Client: Which surface of the target does the binder cover?

Consultant: The target is a pyridoxamine 5'-phosphate oxidase family protein from Micrococcaceae. The binder, a 69-residue miniprotein, lays its first helix and neighbouring strands across a patch of strand, loop and short helix, where hydrophobic and charged side chains sit close together. The structures and binding effects discussed here all come from computation, and none is an experimental measurement.

Client: The target sequence is: MEKAGKNAVERLGPEACWDLLRSDTVGRLAVVVQRRPDIFPINYVVDGETLVFRSAVGSKFWAGLDVESALEVDGYKPRTQMAWSVVAQGKIRIVLDPLEKKAADTLGLQPWEPGEKNIYMRVIPESITGRLFHTVKPDIWKISEVDRRRSAFE

The starting binder is: MSDEDFAYVLDLLSEKLAANGITAGGDATLTVKADGDRYEFVVNARSGRLRLAFDARTHRARARAEPYR

Predicted complex (target, then binder):
Amino acid sequence: MEKAGKNAVERLGPEACWDLLRSDTVGRLAVVVQRRPDIFPINYVVDGETLVFRSAVGSKFWAGLDVESALEVDGYKPRTQMAWSVVAQGKIRIVLDPLEKKAADTLGLQPWEPGEKNIYMRVIPESITGRLFHTVKPDIWKISEVDRRRSAFE
Amino acid sequence: MSDEDFAYVLDLLSEKLAANGITAGGDATLTVKADGDRYEFVVNARSGRLRLAFDARTHRARARAEPYR
Repeated sequence: MEKAGKNAVERLGPEACWDLLRSDTVGRLAVVVQRRPDIFPINYVVDGETLVFRSAVGSKFWAGLDVESALEVDGYKPRTQMAWSVVAQGKIRIVLDPLEKKAADTLGLQPWEPGEKNIYMRVIPESITGRLFHTVKPDIWKISEVDRRRSAFE
Repeated sequence: MSDEDFAYVLDLLSEKLAANGITAGGDATLTVKADGDRYEFVVNARSGRLRLAFDARTHRARARAEPYR
């Protein structure tokens, strides 16, 4: 395996992408509604090679929704100064089947609010891509010794 | 259409799919069309198709199932 340089960008294989998606819970879902792109945050769980989330979106949203979607998740690992980004592209749908709904209840997604109906949605990726790269923190983030002395006494 | 009406229609779709032996699995599709206060929901699955018309003004629903042979 070739060692990555300090500034090299490494492409992630599918297994690594799924491992990263499983390690996180929040992403940005891109959809197309009435031919316009829209992006909103979702709290998701990986279920096999799909992603499931709860939605409060209503009929106006769904009436114009294109099935094509993309989910982006990214993170930063401070210990290694590595950043990563994974994009899963595929189709989105509402979970309608009663057995599928029951299975989704076991995924650990929390209810939105008491008494609110839960609409489960599933992203079914047709492709998954990921990047891993080293970042460099600016030196301007270092705390001066004067400031640190004051904080330590208080 | 209110979010409550939408949730009701989704539950009704689930009930009608089960009652007619139509399994809406991973390759099934849901199409939702709106014309004013009238909505048409169509579920296409390998084992059948379900159409549901909903009128948000009157809160009436009418479903038609076509299980495949």

The first step is S14D, in the binder's first helix. How does it fare?

Consultant: It is predicted to be deleterious. The binder's Ser14 hydrogen-bonds to the backbone of the target's Leu96 and to its Lys101. With aspartate, the binder has no reliable placement, so the new contacts are unknown. A negative charge might seem to suit the lysine, but aspartate lacks serine's hydrogen-bond donor, which the target backbone may need.

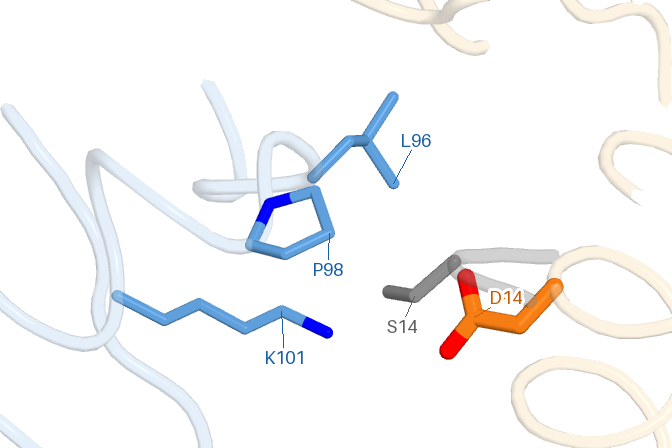
S14D is shown near Leu96, Pro98 and Lys101, with the old side chain gray, the new one orange and target residues blue. Throughout, dashed lines are the polar contacts of just the one model drawn; the text counts only contacts that most of the models share.

Client: What about S14T, together with K33R in the first strand?

Consultant: That pair is predicted to be neutral. Threonine keeps the bond to the target's Leu96 backbone and trades the Lys101 bond for packing against Pro98, which suggests that a small side chain with a hydroxyl suits this spot. Binder position 33 has no lasting target contact as lysine or arginine. The starting sequence remains the working design.

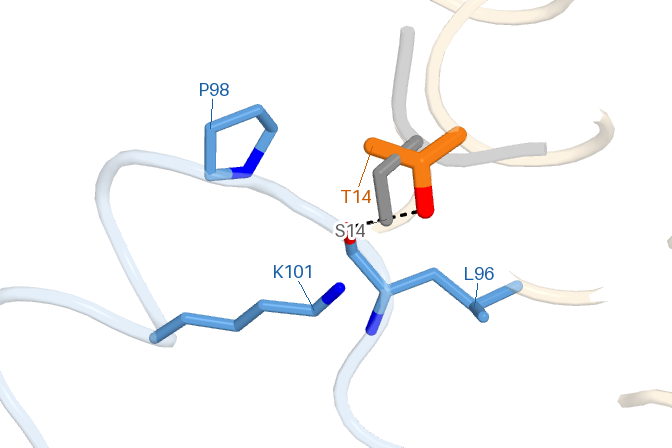
S14T is shown with the target's Leu96, Pro98 and Lys101.

Client: And D11Y, in the first helix?

Consultant: It comes out far behind in the prediction. The binder's Asp11 forms a salt bridge with the target's Lys101, and tyrosine replaces that charge with a bulky neutral ring. The modelled complex becomes uncertain, so the lost charge pair is only a likely explanation.

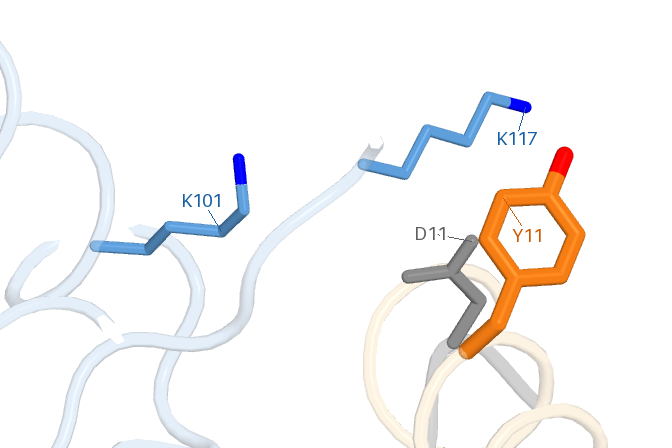
D11Y is shown with the target's Lys101 and Lys117.

Client: Next is L10A in that helix, with A24I in a loop.

Consultant: Together they are predicted to be deleterious. The binder's Leu10 rests on the target's Ile94, Leu96 and Ile119, while Ala24 only grazes the target's Asp97 and Glu100. No dependable arrangement emerges afterwards. Alanine may leave a hydrophobic gap, or isoleucine may sit badly beside the acids; this step cannot separate the two.

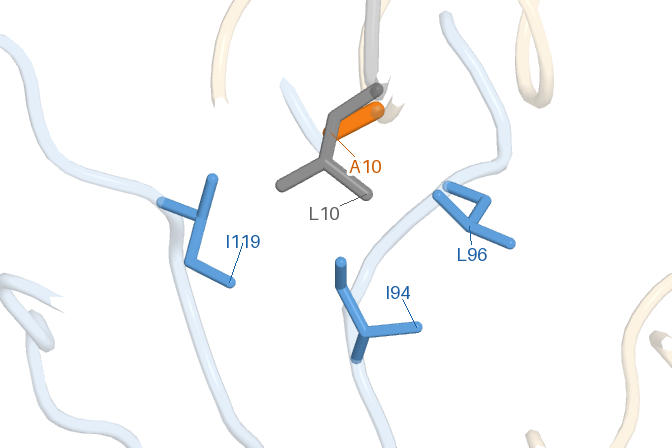
L10A is shown with the target's Ile94, Leu96 and Ile119.

Client: How about M1D with F6H?

Consultant: The prediction puts this variant behind. At the binder's tip, Met1 touches the target's Ser59 and hydrogen-bonds to it through its own backbone. Phe6, in the helix, nestles against the target's Gly58, Ser59, Trp62 and Ile119. Both replacements are more polar and may weaken the packing, but the binder's position becomes unclear and neither can be singled out.

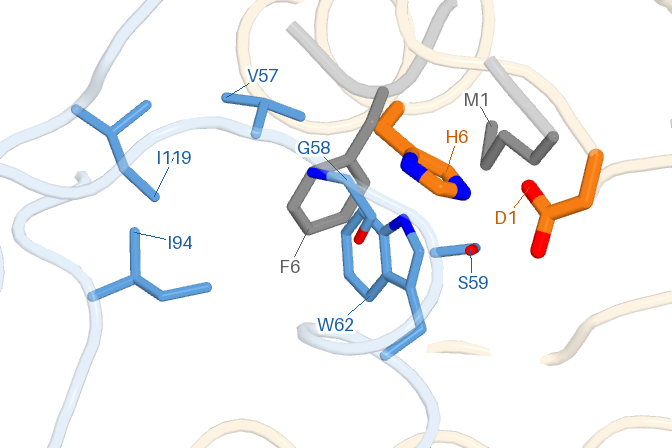
F6H and M1D are shown with the target's Val57, Gly58, Ser59, Trp62, Ile94 and Ile119.

Client: What does D11W do?

Consultant: It is predicted to be deleterious. Like tyrosine, tryptophan cannot keep the salt bridge from the binder's Asp11 to the target's Lys101, and it yields no trustworthy complex. Aromatic rings can pair with lysine, but here neither seems to substitute for the acid.

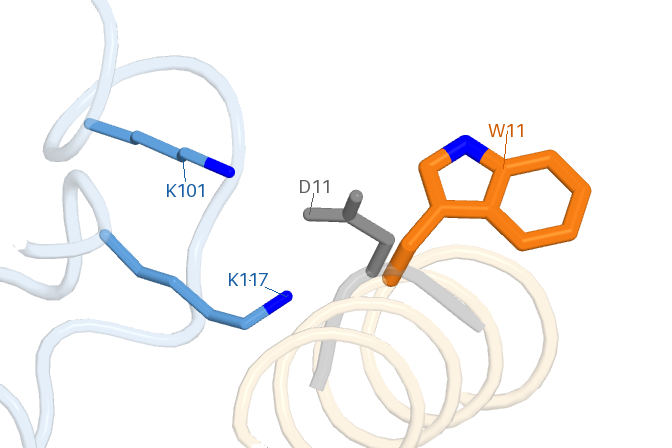
D11W is shown with the target's Lys101 and Lys117.

Client: And L10W?

Consultant: This change comes out behind in the prediction. Leucine fits against the target's Ile94, Leu96 and Ile119, whereas tryptophan leaves the binder's placement in doubt. The large, rigid ring may not fit there. Since the variant containing alanine also trails, a medium-sized hydrophobic side chain looks the best match.

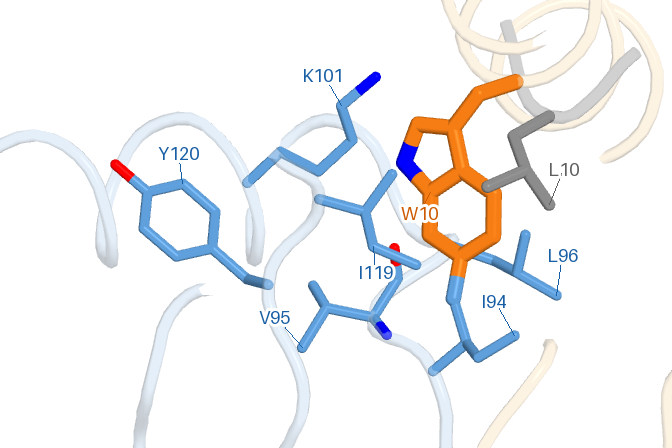
L10W is shown with the target's Ile94, Val95, Leu96, Lys101, Ile119 and Tyr120.

Client: Now G26Y, in the loop after the helix.

Consultant: G26Y is predicted to be beneficial and joins the working design. Glycine only skims the target's Arg93 and Ile124, while tyrosine lies against Thr50, Arg122 and Ile124. The ring probably covers strand surface that glycine leaves bare. Elsewhere, the binder's Ala18 meets the target's Pro98, though binder Met1 loses its bond to Ser59 and binder Ala7 its contact with Lys117.

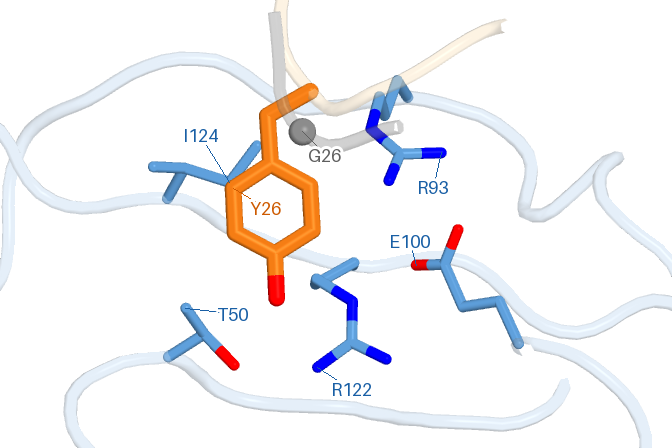
G26Y is shown with the target's Thr50, Arg93, Glu100, Arg122 and Ile124.

Client: From there, what happens with Y26S and S47T?

Consultant: They fall behind the working design in the prediction. Serine gives up tyrosine's packing on the target's Thr50, Arg122 and Ile124 and, like glycine, merely brushes Arg93 and Ile124. Binder position 47, in another loop, makes no stable contact either way. The missing ring is the likelier cause, and Tyr26 stays.

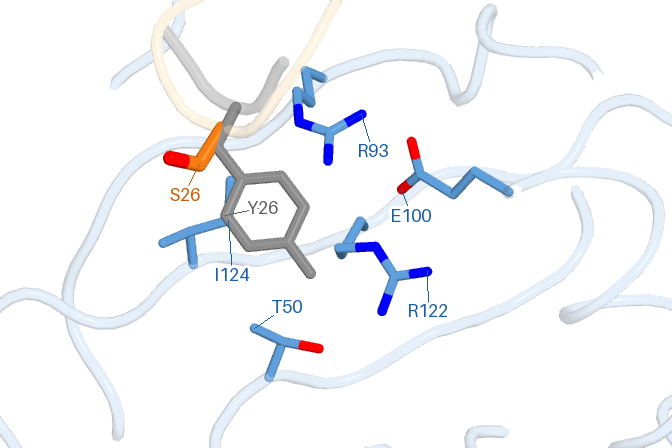
Y26S is shown with the target's Thr50, Arg93, Glu100, Arg122 and Ile124.

Client: Then A7I in the first helix, with E66R in the fourth strand?

Consultant: The pair comes out ahead in the prediction, and both are carried forward. The binder's Ala7 has no persistent contact by now, but isoleucine reaches the target's Val57 and Lys117, probably using the lysine's hydrocarbon stem. Nearby, binder Asp3 gains contact with Val57, Leu10 with Leu96, and Phe6 with Ile94 while leaving Gly58. Binder position 66 forms no steady contact before or after. Better helix packing is plausible, although the shift in charge could also contribute.

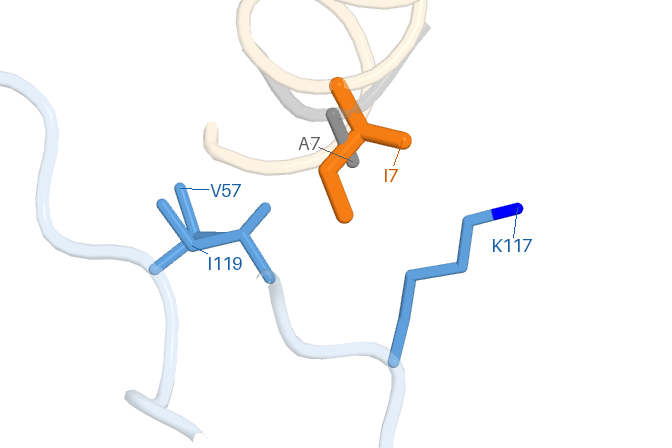
A7I is shown with the target's Val57, Lys117 and Ile119.

Client: How does D11Y fare on this working design?

Consultant: It is predicted to be strongly deleterious. The binder again gives up its salt bridge to the target's Lys101, and again cannot be placed with confidence. The added packing elsewhere apparently does not compensate.

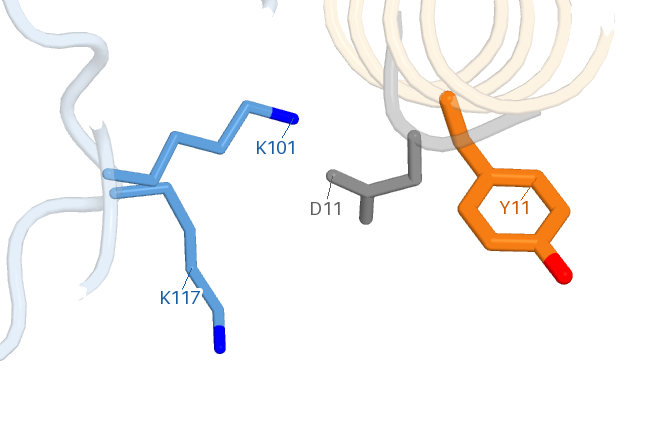
D11Y is shown on this working design with the target's Lys101 and Lys117.

Client: What of Y8R in the helix, with S47N in its loop?

Consultant: The prediction has them ahead, so both enter the working design. Neither binder position holds a target contact, before or after. On the binder's first strand, Leu30 gains a hydrogen bond from its backbone to the target's Asp66, and Val32 settles against the target's Leu65. The contacts do not explain how these changes bring that about, or which is responsible.

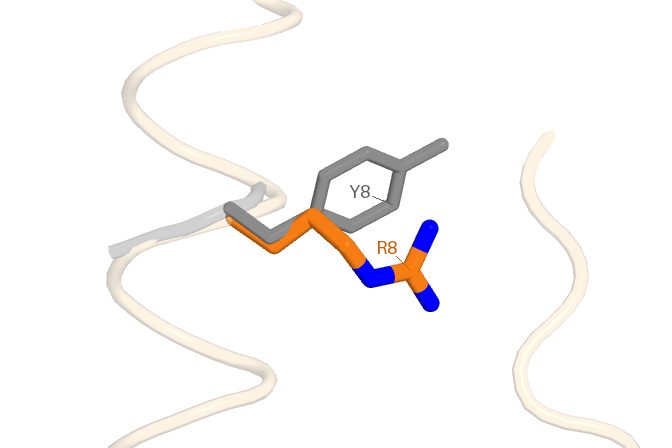
Y8R is shown, with no target residue near enough to draw.

Client: And the loop changes Y26E and R46P?

Consultant: They come out far behind in the prediction. In the working design, Tyr26 packs against the target's Thr50, Arg122 and Ile124, hydrogen-bonds to Arg122, and bonds through its backbone to Arg93. Glutamate keeps only the Ile124 contact, despite the arginines nearby. Binder Phe6 also leaves the target's Ile94, and binder Leu30 leaves Leu65 and Asp66, though binder Met1 picks up Ser59. Charge seems a poor substitute for the ring, but proline, which has no steady target contact, might also distort its loop.

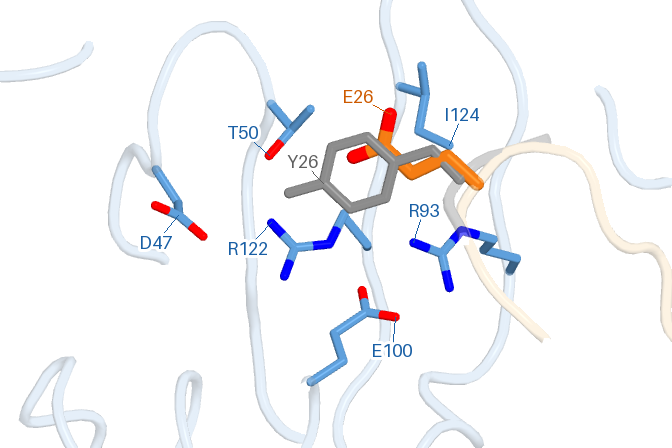
Y26E is shown with the target's Asp47, Thr50, Arg93, Glu100, Arg122 and Ile124.

Client: What about L30Y, in the first strand?

Consultant: It is predicted to be highly deleterious. The binder's Leu30 touches the target's Leu65 and makes the backbone bond to Asp66. Tyrosine touches both Leu65 and Leu96, but that bond disappears, as does the salt bridge between binder Asp11 and target Lys101. The bigger ring may push the binder out of position, costing more than its extra packing earns.

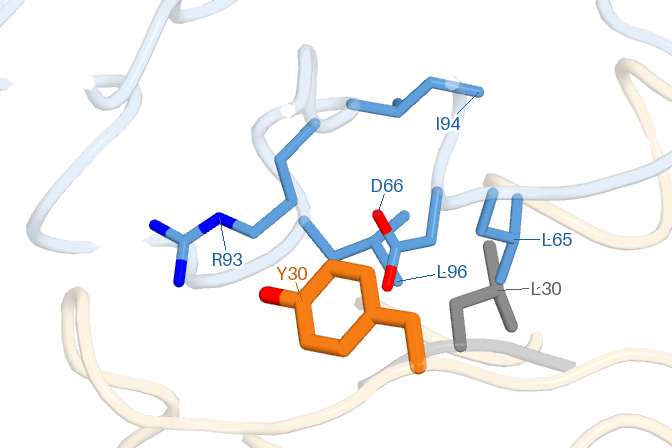
L30Y is shown with the target's Leu65, Asp66, Arg93, Ile94 and Leu96.

Client: Next, Y26L with A53P in the third strand.

Consultant: In the prediction, this pair comes out behind. Leucine retains the target's Ile124 but loses tyrosine's contacts with Thr50, Arg93 and Arg122, and binder Leu30 loses its bond to Asp66. Hydrophobic character alone seems insufficient at position 26. Binder position 53 has no lasting contact in either form, but proline often disrupts strands and may share the blame.

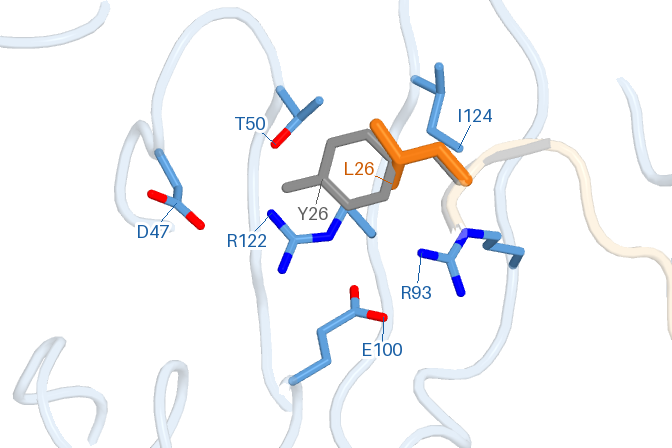
Y26L is shown with the target's Asp47, Thr50, Arg93, Glu100, Arg122 and Ile124.

Client: How do D3P and S14I do, both in the first helix?

Consultant: A large deleterious effect is predicted. Proline keeps Asp3's contact with the target's Val57 and adds Gly58. Isoleucine rests on the target's Leu96 and Pro98 but makes neither of serine's hydrogen bonds. Along the helix, binder Leu10 loses Leu96, Asp11 loses Lys101 and Ala18 loses Pro98. A need for the hydroxyl would fit the aspartate and threonine results, though proline's part is not isolated.

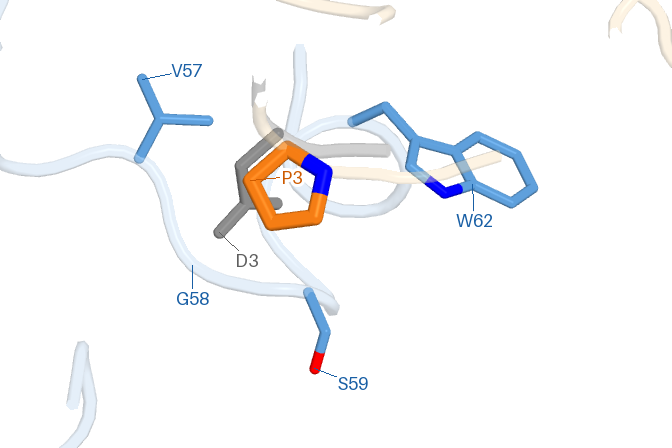
D3P is shown with the target's Val57, Gly58, Ser59 and Trp62.

Client: And M1L with V43I, in the second strand?

Consultant: These are predicted to be deleterious. The binder's Met1 now lies against the target's Trp62, which leucine hardly reaches. Isoleucine turns Val43's glancing contact with the target's Leu96 into real packing, but binder Ala18 loses Pro98. The losses may outweigh the gain, though neither change appears alone.

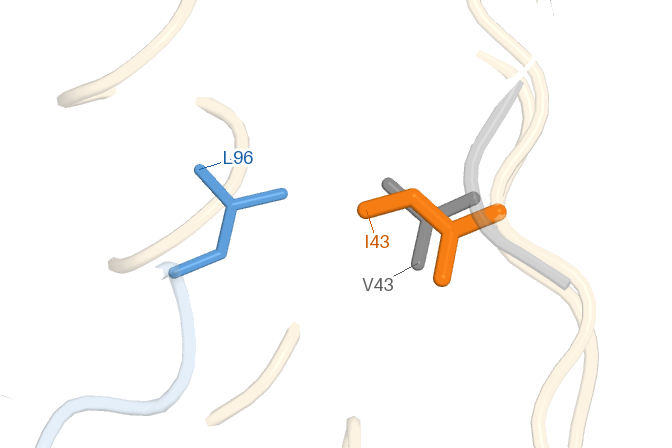
V43I is shown with the target's Leu96.

Client: Which design is best overall?

Consultant: The working design with A7I, Y8R, G26Y, S47N and E66R. It comes out far ahead of the start in the prediction, with a confidently modelled interface. Its sequence is: MSDEDFIRVLDLLSEKLAANGITAGYDATLTVKADGDRYEFVVNARNGRLRLAFDARTHRARARARPYR

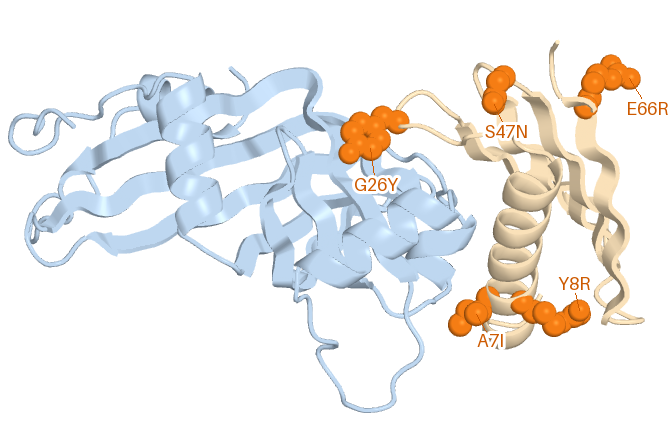
The whole final complex is shown with the target pale blue, the binder pale orange and the side chains that differ from the start as orange spheres.

Client: So what does this target want from a binder?

Consultant: The predictions favor a helix with a hydrophobic face: binder Phe6 against the target's Val57, Trp62 and Ile94, Ile7 against Val57 and Lys117, and medium-sized Leu10 against Ile94, Leu96 and Ile119. Beside that face, they favor an acid at binder position 11 for the target's Lys101, and serine or threonine at 14 for its Leu96 backbone. In the binder's loop they favor tyrosine at 26, covering the target's Thr50, Arg122 and Ile124, and in the strand leucine at 30, beside the target's Leu65 and Asp66.

They disfavor large aromatics at binder positions 10, 11 and 30, and aspartate at 14. Evidence from paired changes also argues, less firmly, against shrinking Leu10, making Phe6 polar, putting isoleucine at 14 or replacing Tyr26. Extra packing is not favored when it costs the hydrogen bonds and salt bridge that appear to hold the binder in place.